The binder covers a mostly helical surface of a DUF4252 domain-containing protein from Cytophagales, where a hydrophobic patch lies beside loops bearing acidic side chains. It is an antibody Fv, with a heavy chain (HC) and a light chain (LC). All structures and effects on binding described here are computed, not measured.

Target sequence: MKKWISLIVLMMMASVAQAQDDAIVKFFSKYMEQDDFSRVYISPKMMQMAGGFLKSSAQEGDDEDAKEMGELISKVKGIRILSGEKVDGKALYKEAMGTLTRNKYEDLMDVQDKESSLKFMVREEGGKVVELLMISGSNSEFTLLSMLGNFTYQDLNMLAEKTDLPGMNEYGSGKKKNK

Starting design: VH: EVQLVESGGGLVQPGGSLRLSCAASGFNFSIYYMNWVRQAPGKGLEWVGEIRSKEFGYTTHYAESVKGRFTISRDDSKNSLYLQMNSLKTEDTAVYYCARPPYVYIYFLRINMEKMPWGQGTTVTVSS VL: DIVMTQTPLSLSVTPGQPASISCKSSQSLLRSSGKNTLNWVLQKPGQSPQRLIYEASNRASGVPDRFSGSGSGTDFTLKISRVEAEDVGVYYCMQDLDLFTFGQGTKLEIK

Predicted complex (target, then binder):
């Protein structure tokens, strides 16, 4: 009897933890089968393998670029991207913002104009960034990016500089000062 | 040190065939797309074709000027890139370079690389 | 096919003077990330090409800060603030959005 109660409590605790982490996944699930949307998921295992391949390139020679990128990519624990074209991206932006558990996220950058909205947010645990979230909406386009990992802010700046993730040019522009 | 070394160039008559090789070292050859680029005497750089990595099925693409006559292949176990040139024309006379692209694909994610290594080139002369 | 058009095709520059090279593409070089897939490549006499600028405006490692790139979408510019004797060669713009395509090249000479 005590065993069964403990097992049920453990299962319920796991369900609650997943539900809190799943707010973004639920938003993805709502739209992922609709014709105007496309989705991308890159698993933690795929990121580790890719990072390993890049690092093995550096071990054969003086390819410091590949070594640096391999170490950085290995810190990524997964990427999810939802993209919509020919959609009401402003309405989707508002819906996505309303779906989030906002007390877990801090705004990093907020760019609003008449034609589009772009927001970067971070979730931190133990002094490290564990999720970077980007939400972008215009009159005709919508993009939601969730990148999981264990990052410093320097790691995020390098990812913005070196990768082709959606919205990263705007993030990099916000960090680079005019000189 | 990342190195690309082309070989196999020479003099050949129109209608003839030639096979170029590119030996790669100092990096994990198998994960990169690879390209051939040529430069005719006194002319600019011209892309010849690409071959993709194993993950992308070793698919190839060619410039229209060489399509059907040239074949790109690779042997990842030997870190080698090849260009088989058939039905050669005088306008194929050029220095041929192999080049590693300045990016890596992890599925649909493009990782931008700072370096774009080139070989020293090998000369092909097509003349009667 | 993406066509790249450079102007001018040659420059003769007094040392210490600025130089500017324009590149236009037949279609936008922007990726969904907002990054431009535009490179500037220098081929010095008797040498293999080397990349100077990537993503339209980022200097490659070891490239002097007198080189700067700008532009977005279809229109791009390479500037050399003060030309030096070692800068002679042929400058190419190159797109890597869809395969590779080179501009015609701009030959830089010291006058």

Numbering is sequential along each chain; binder residues are marked HC or LC, and unmarked residues are the target's. HC CDR3 lies across Met46, Ala50, Met69 and Ile73 and pairs its backbone with Lys162 and Asp164. LC CDR1 also meets the Asp164 loop, while HC CDR1 rests against Phe53 and Ser57. The starting design serves as the current lead until a variant outranks it.

## Trial 1: HC N112P

HC Asn112 touches Lys162 and hydrogen-bonds with it backbone to backbone, so what does N112P do?

It is predicted to weaken binding greatly, and no reliable pose emerges. Proline lacks an amide hydrogen and restricts the backbone, either of which could disrupt this pairing.

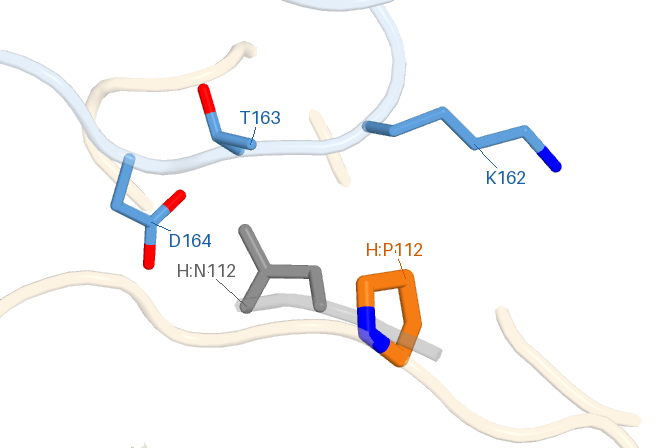
HC N112P near Lys162, Thr163 and Asp164, with the old side chain gray, the new one orange and target residues blue. Throughout, dashed lines are the polar contacts of just the one model drawn; the description keeps to bonds found in a majority of the models.

## Trial 2: HC I111R

What happens when I111R replaces HC Ile111, which nestles against Met69 and Ile73?

The variant is expected to be a much weaker binder and cannot be placed with confidence. These nonpolar helix residues probably offer nothing to offset the cost of burying a charge.

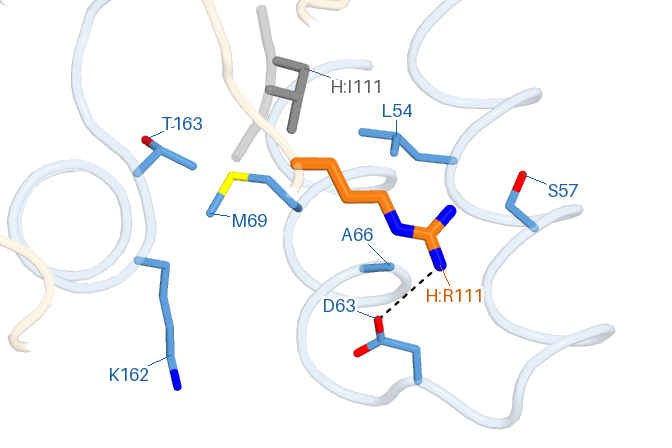
HC I111R among Leu54, Ala66, Met69 and Lys162.

## Trial 3: HC R110H

HC Arg110 lies against Asp164 and bonds to its backbone. How does R110H compare?

Predicted binding is essentially unchanged, so the current lead stays. Histidine still touches and hydrogen-bonds to Asp164, suggesting that arginine's length and charge are not essential here.

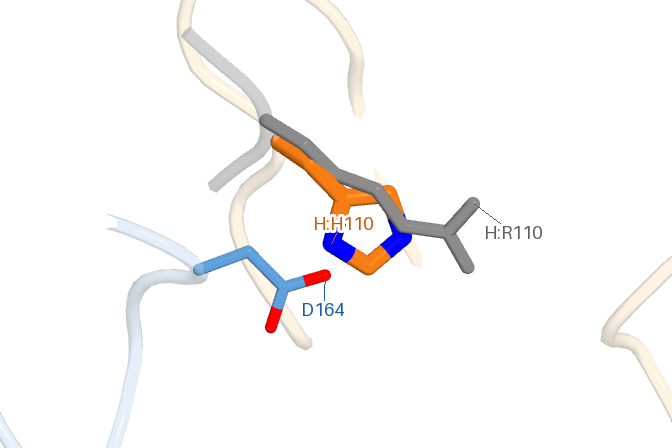
HC R110H beside Asp164.

## Trial 4: LC T37Y

LC Thr37 makes no consistent contact with the target. What follows from T37Y?

The substitution is predicted to strengthen binding and is carried forward. Tyrosine rests against Asp164 and hydrogen-bonds to it, while LC Ser32 gains a backbone bond with Gly167. The ring probably carries its hydroxyl across a gap that threonine cannot span.

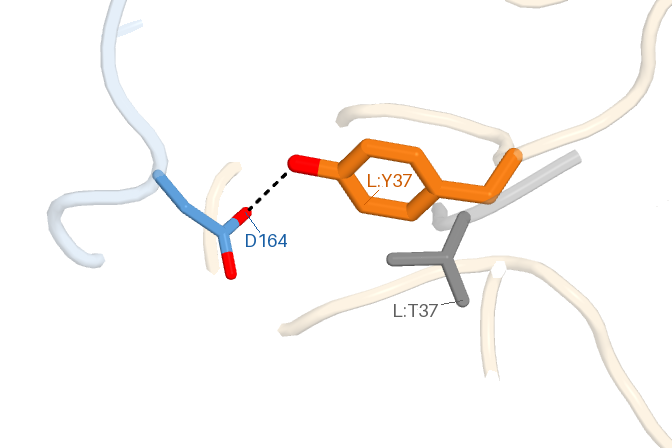
LC T37Y beside Asp164.

## Trial 5: HC L109I and LC Y37F

HC Leu109 touches Thr163 and Leu165, and LC Tyr37 bonds to Asp164. What do L109I and Y37F do together?

The predicted effect is negative. Isoleucine contacts Ile42, Ile79 and Leu165, and phenylalanine stays against Asp164 without the hydrogen bond. The missing hydroxyl is a plausible cause, though the two substitutions are not separated.

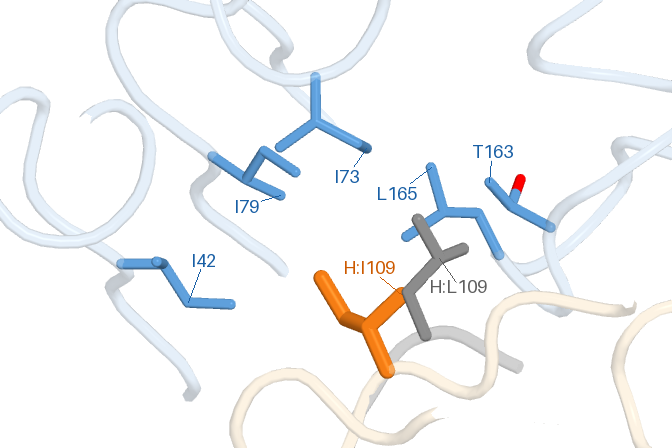
HC L109I among Ile42, Ile73, Ile79, Thr163 and Leu165.

## Trial 6: LC S33N

How does S33N fare at LC Ser33, which hydrogen-bonds to Asp164, fits against it and pairs with the Asn169 backbone?

This variant is predicted to bind far more weakly. Asparagine keeps only a hydrogen bond to Asp164, and neighboring LC Ser32 loses its bond with Gly167. The larger side chain may push the two loops apart.

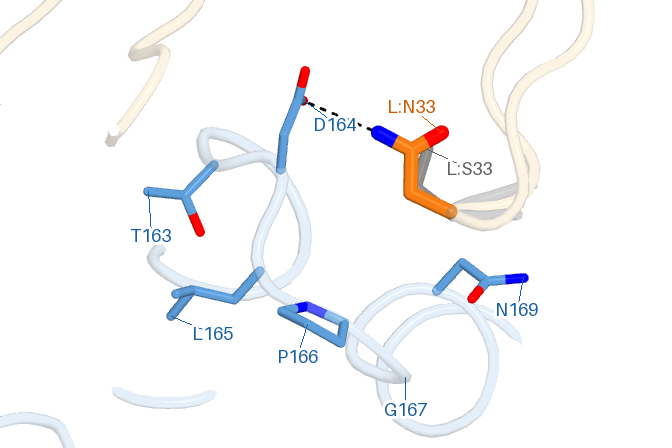
LC S33N beside the loop containing Asp164, Gly167 and Asn169.

## Trial 7: HC I111A

What if I111A shortens HC Ile111 where it meets Met69 and Ile73?

The predicted effect is strongly negative. Alanine reaches Met69 but not Ile73, and contacts also lapse in CDR1 of both chains. Being nonpolar is apparently not enough without the bulk to fill the site.

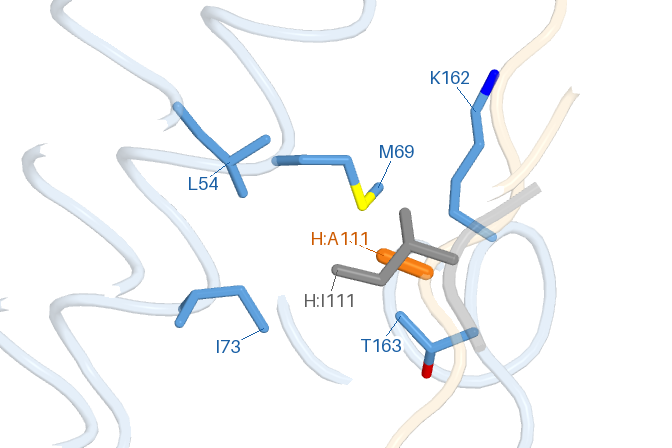
HC I111A near Leu54, Met69 and Ile73.

## Trial 8: HC I111S

And what of I111S, which puts serine in place of HC Ile111 against Met69 and Ile73?

A much weaker binder is expected, and its pose is uncertain. Serine is both small and polar, so the result fits a need for hydrophobic bulk.

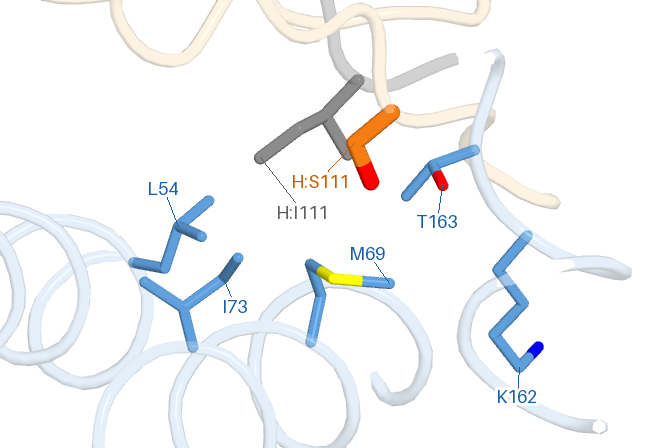
HC I111S near Leu54, Met69 and Ile73.

## Trial 9: HC G26R

HC Gly26 makes a backbone hydrogen bond with Gly61. What changes with G26R?

The variant is predicted to bind more tightly and becomes the current lead. The backbone bond moves to Asp62, and arginine lies against that residue and forms a salt bridge with it. A positive charge plausibly suits this acidic loop.

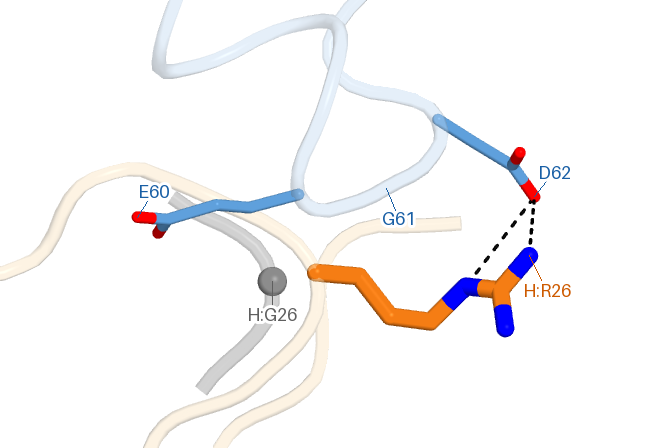
HC G26R beside Glu60, Gly61 and Asp62.

## Trial 10: HC M113L

What is the effect of M113L, given that HC Met113 lies over Asp65 and Ala66?

It is predicted to weaken binding. Leucine keeps Asp65 but exchanges Ala66 for Met69, and HC Phe108 loses touch with Ile42. Flexible, unbranched methionine may follow the helix surface more closely.

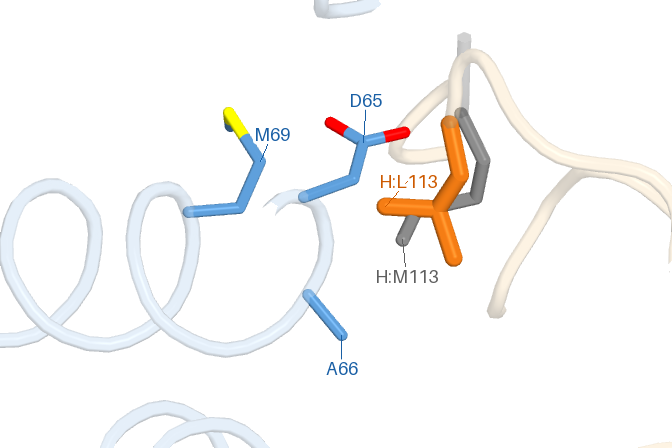
HC M113L beside Asp65, Ala66 and Met69.

## Trial 11: HC Y107F and LC K35W

HC Tyr107 rests on Met46, while LC Lys35 touches Asn169 and bonds to the backbones of Ala160 and Glu161. How do Y107F and K35W fare together?

The pair is predicted to weaken binding sharply. Phenylalanine keeps the Met46 contact. Tryptophan spreads over Glu161 through Asp164 and bonds to the Thr163 backbone instead, while Asp164 loses its salt bridge with LC Arg31 and its backbone bond with HC Arg110. Crowding by tryptophan seems likely, although neither substitution is tested alone.

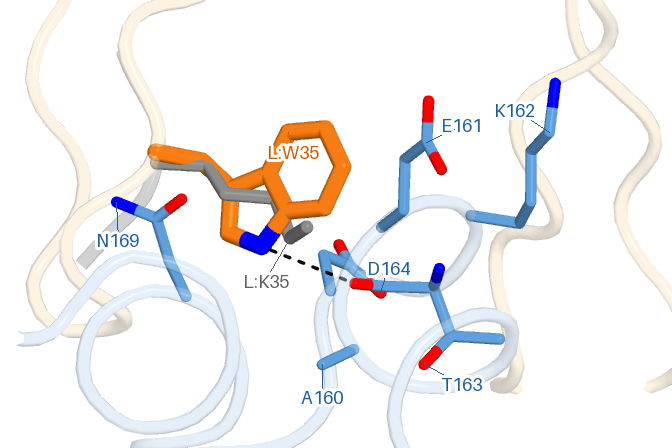
LC K35W beside Ala160 through Asp164, and Asn169.

## Trial 12: HC R26Y and HC R110Y

HC Arg26 forms a salt bridge with Asp62, and HC Arg110 lies along Asp164. What comes of combining R26Y and R110Y?

The variant is expected to be a weaker binder. HC Tyr26 touches Asp62 without the salt bridge or backbone bond, while HC Tyr110 keeps its Asp164 contacts and reaches Lys175. The pose shifts, and despite new salt bridges elsewhere, HC Leu109 leaves Leu165 and LC Ser33 loses its bond to Asp164. Either substitution could be responsible.

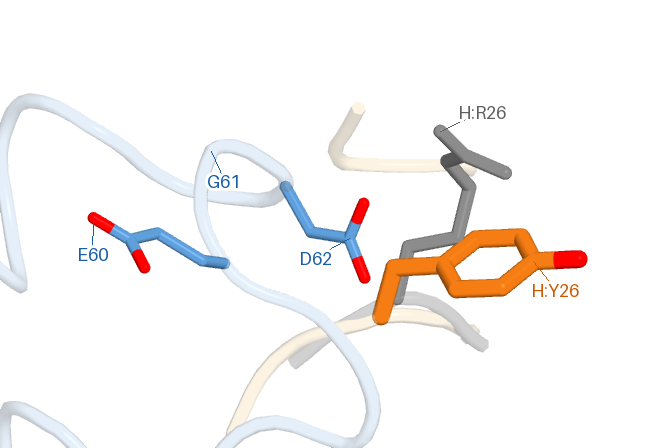
HC R26Y beside Glu60, Gly61 and Asp62.

## Trial 13: HC L109M

In the current lead, HC Leu109 sits against Leu165. How does L109M compare?

It is predicted to bind much more weakly. Methionine still touches Leu165, and the only loss is between HC Phe27 and Asp63, so the contacts do not explain so large an effect.

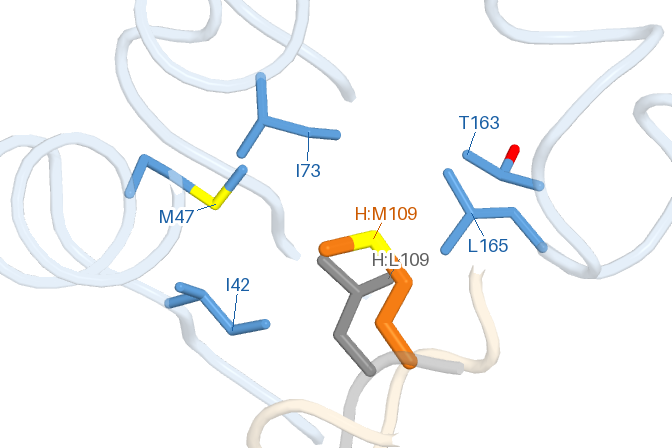
HC L109M among Ile42, Met47, Ile73, Thr163 and Leu165.

## Trial 14: HC R26G and HC E114S

HC Arg26 pairs with Asp62, while HC Glu114 bonds to Asp65 through its backbone, holding like charges close together. What do R26G and E114S do?

Their predicted effect is positive, and both are carried forward. Serine keeps the backbone bond and adds hydrogen bonds to Asp65 and Lys162. Glycine gives up the salt bridge but keeps its backbone bond with Asp62, which now also meets HC Val2, HC Phe27 and HC Tyr32 as Asp63 loses contacts.

With glycine restored, only HC E114S separates this design from the lower-ranked lead of trial 4. That isolates a predicted benefit of serine, probably from replacing repulsion with hydrogen bonds, but does not show that removing the arginine helps.

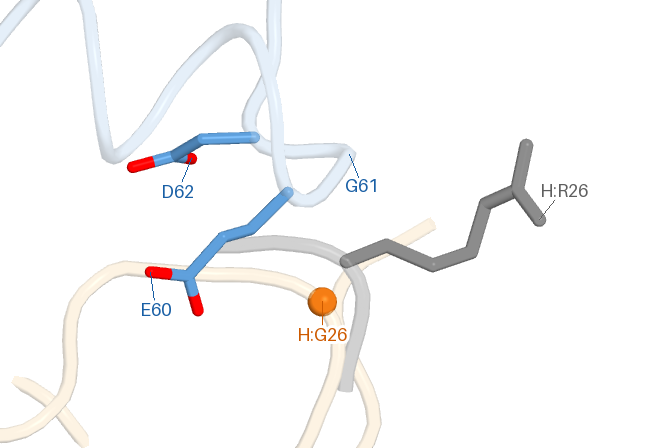
HC R26G beside Glu60, Gly61 and Asp62.

## Trial 15: HC M113L

HC Met113 still covers Asp65 and Ala66. How does M113L behave with HC Ser114 next door?

Once again, the variant is predicted to bind more weakly. Leucine keeps both partners this time, but HC CDR1 loses contacts with Asp62 and Ser57 while other bonds form. A branched side chain may subtly alter the fit, though the local contacts give no clear reason.

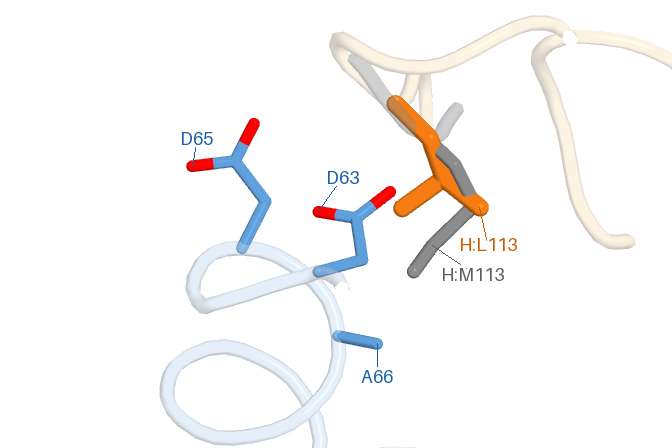
HC M113L beside Asp63, Asp65 and Ala66.

## Trial 16: HC S114Y and LC S33L

HC Ser114 bonds to Asp65 and Lys162, and LC Ser33 to Asp164 and Asn169. What happens with S114Y and S33L?

The result is expected to be a far weaker binder, with no dependable pose. Both substitutions put bulk where a small hydroxyl group sits close to the target, so either or both may crowd the interface.

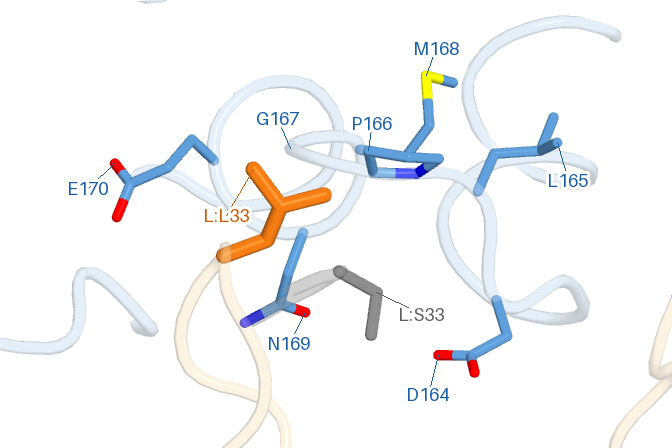
LC S33L, laid onto the earlier design's pose, beside Asp164 through Glu170.

## Trial 17: HC L109V and LC N58H

HC Leu109 contacts Thr163 and Leu165, whereas LC Asn58 only grazes Lys176. Where do L109V and N58H leave the design?

The predicted effect is strongly negative. Valine keeps Thr163 but loses Leu165, histidine makes no lasting contact, and several HC contacts with Asp62 disappear. Valine's shorter reach is the likelier cause, but the pairing leaves this unproven.

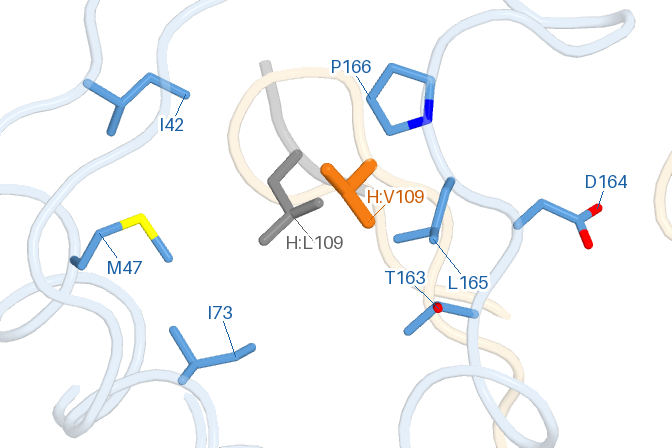
HC L109V among Ile42, Met47, Ile73, Thr163 and Leu165.

## What does this target want from a binder?

The highest-ranked design is that of trial 14, which differs from the start by LC T37Y and HC E114S. It is expected to be a much stronger binder than the start, with moderate confidence in its modelled interface.

Its sequence: VH: EVQLVESGGGLVQPGGSLRLSCAASGFNFSIYYMNWVRQAPGKGLEWVGEIRSKEFGYTTHYAESVKGRFTISRDDSKNSLYLQMNSLKTEDTAVYYCARPPYVYIYFLRINMSKMPWGQGTTVTVSS VL: DIVMTQTPLSLSVTPGQPASISCKSSQSLLRSSGKNYLNWVLQKPGQSPQRLIYEASNRASGVPDRFSGSGSGTDFTLKISRVEAEDVGVYYCMQDLDLFTFGQGTKLEIK

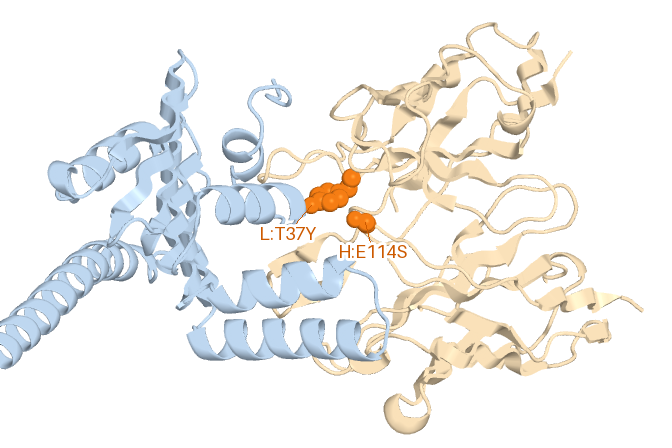
The whole final complex, with the target pale blue, the binder pale orange and the side chains of LC T37Y and HC E114S as orange spheres.

The predictions favor closely fitted hydrophobic side chains in HC CDR3: HC Ile111 against Met69 and Ile73, HC Leu109 against Leu165, and HC Met113 over Asp65 and Ala66. They disfavor small or charged replacements for HC Ile111, and even conservative ones at the other two positions.

Around Asp164, they favor hydroxyl groups with suitable reach, short at LC Ser33 and long at LC Tyr37, alongside backbone pairing by HC Arg110 and HC Asn112. Histidine is tolerated in place of HC Arg110. On the acidic stretch from Asp62 to Asp65, they favor small, neutral HC Ser114 over glutamate. HC Arg26 is also predicted to help, though it is untested alongside that serine.

The predictions argue against proline in place of HC Asn112, a negative charge facing Asp65, and added bulk at LC Ser33 and probably LC Lys35.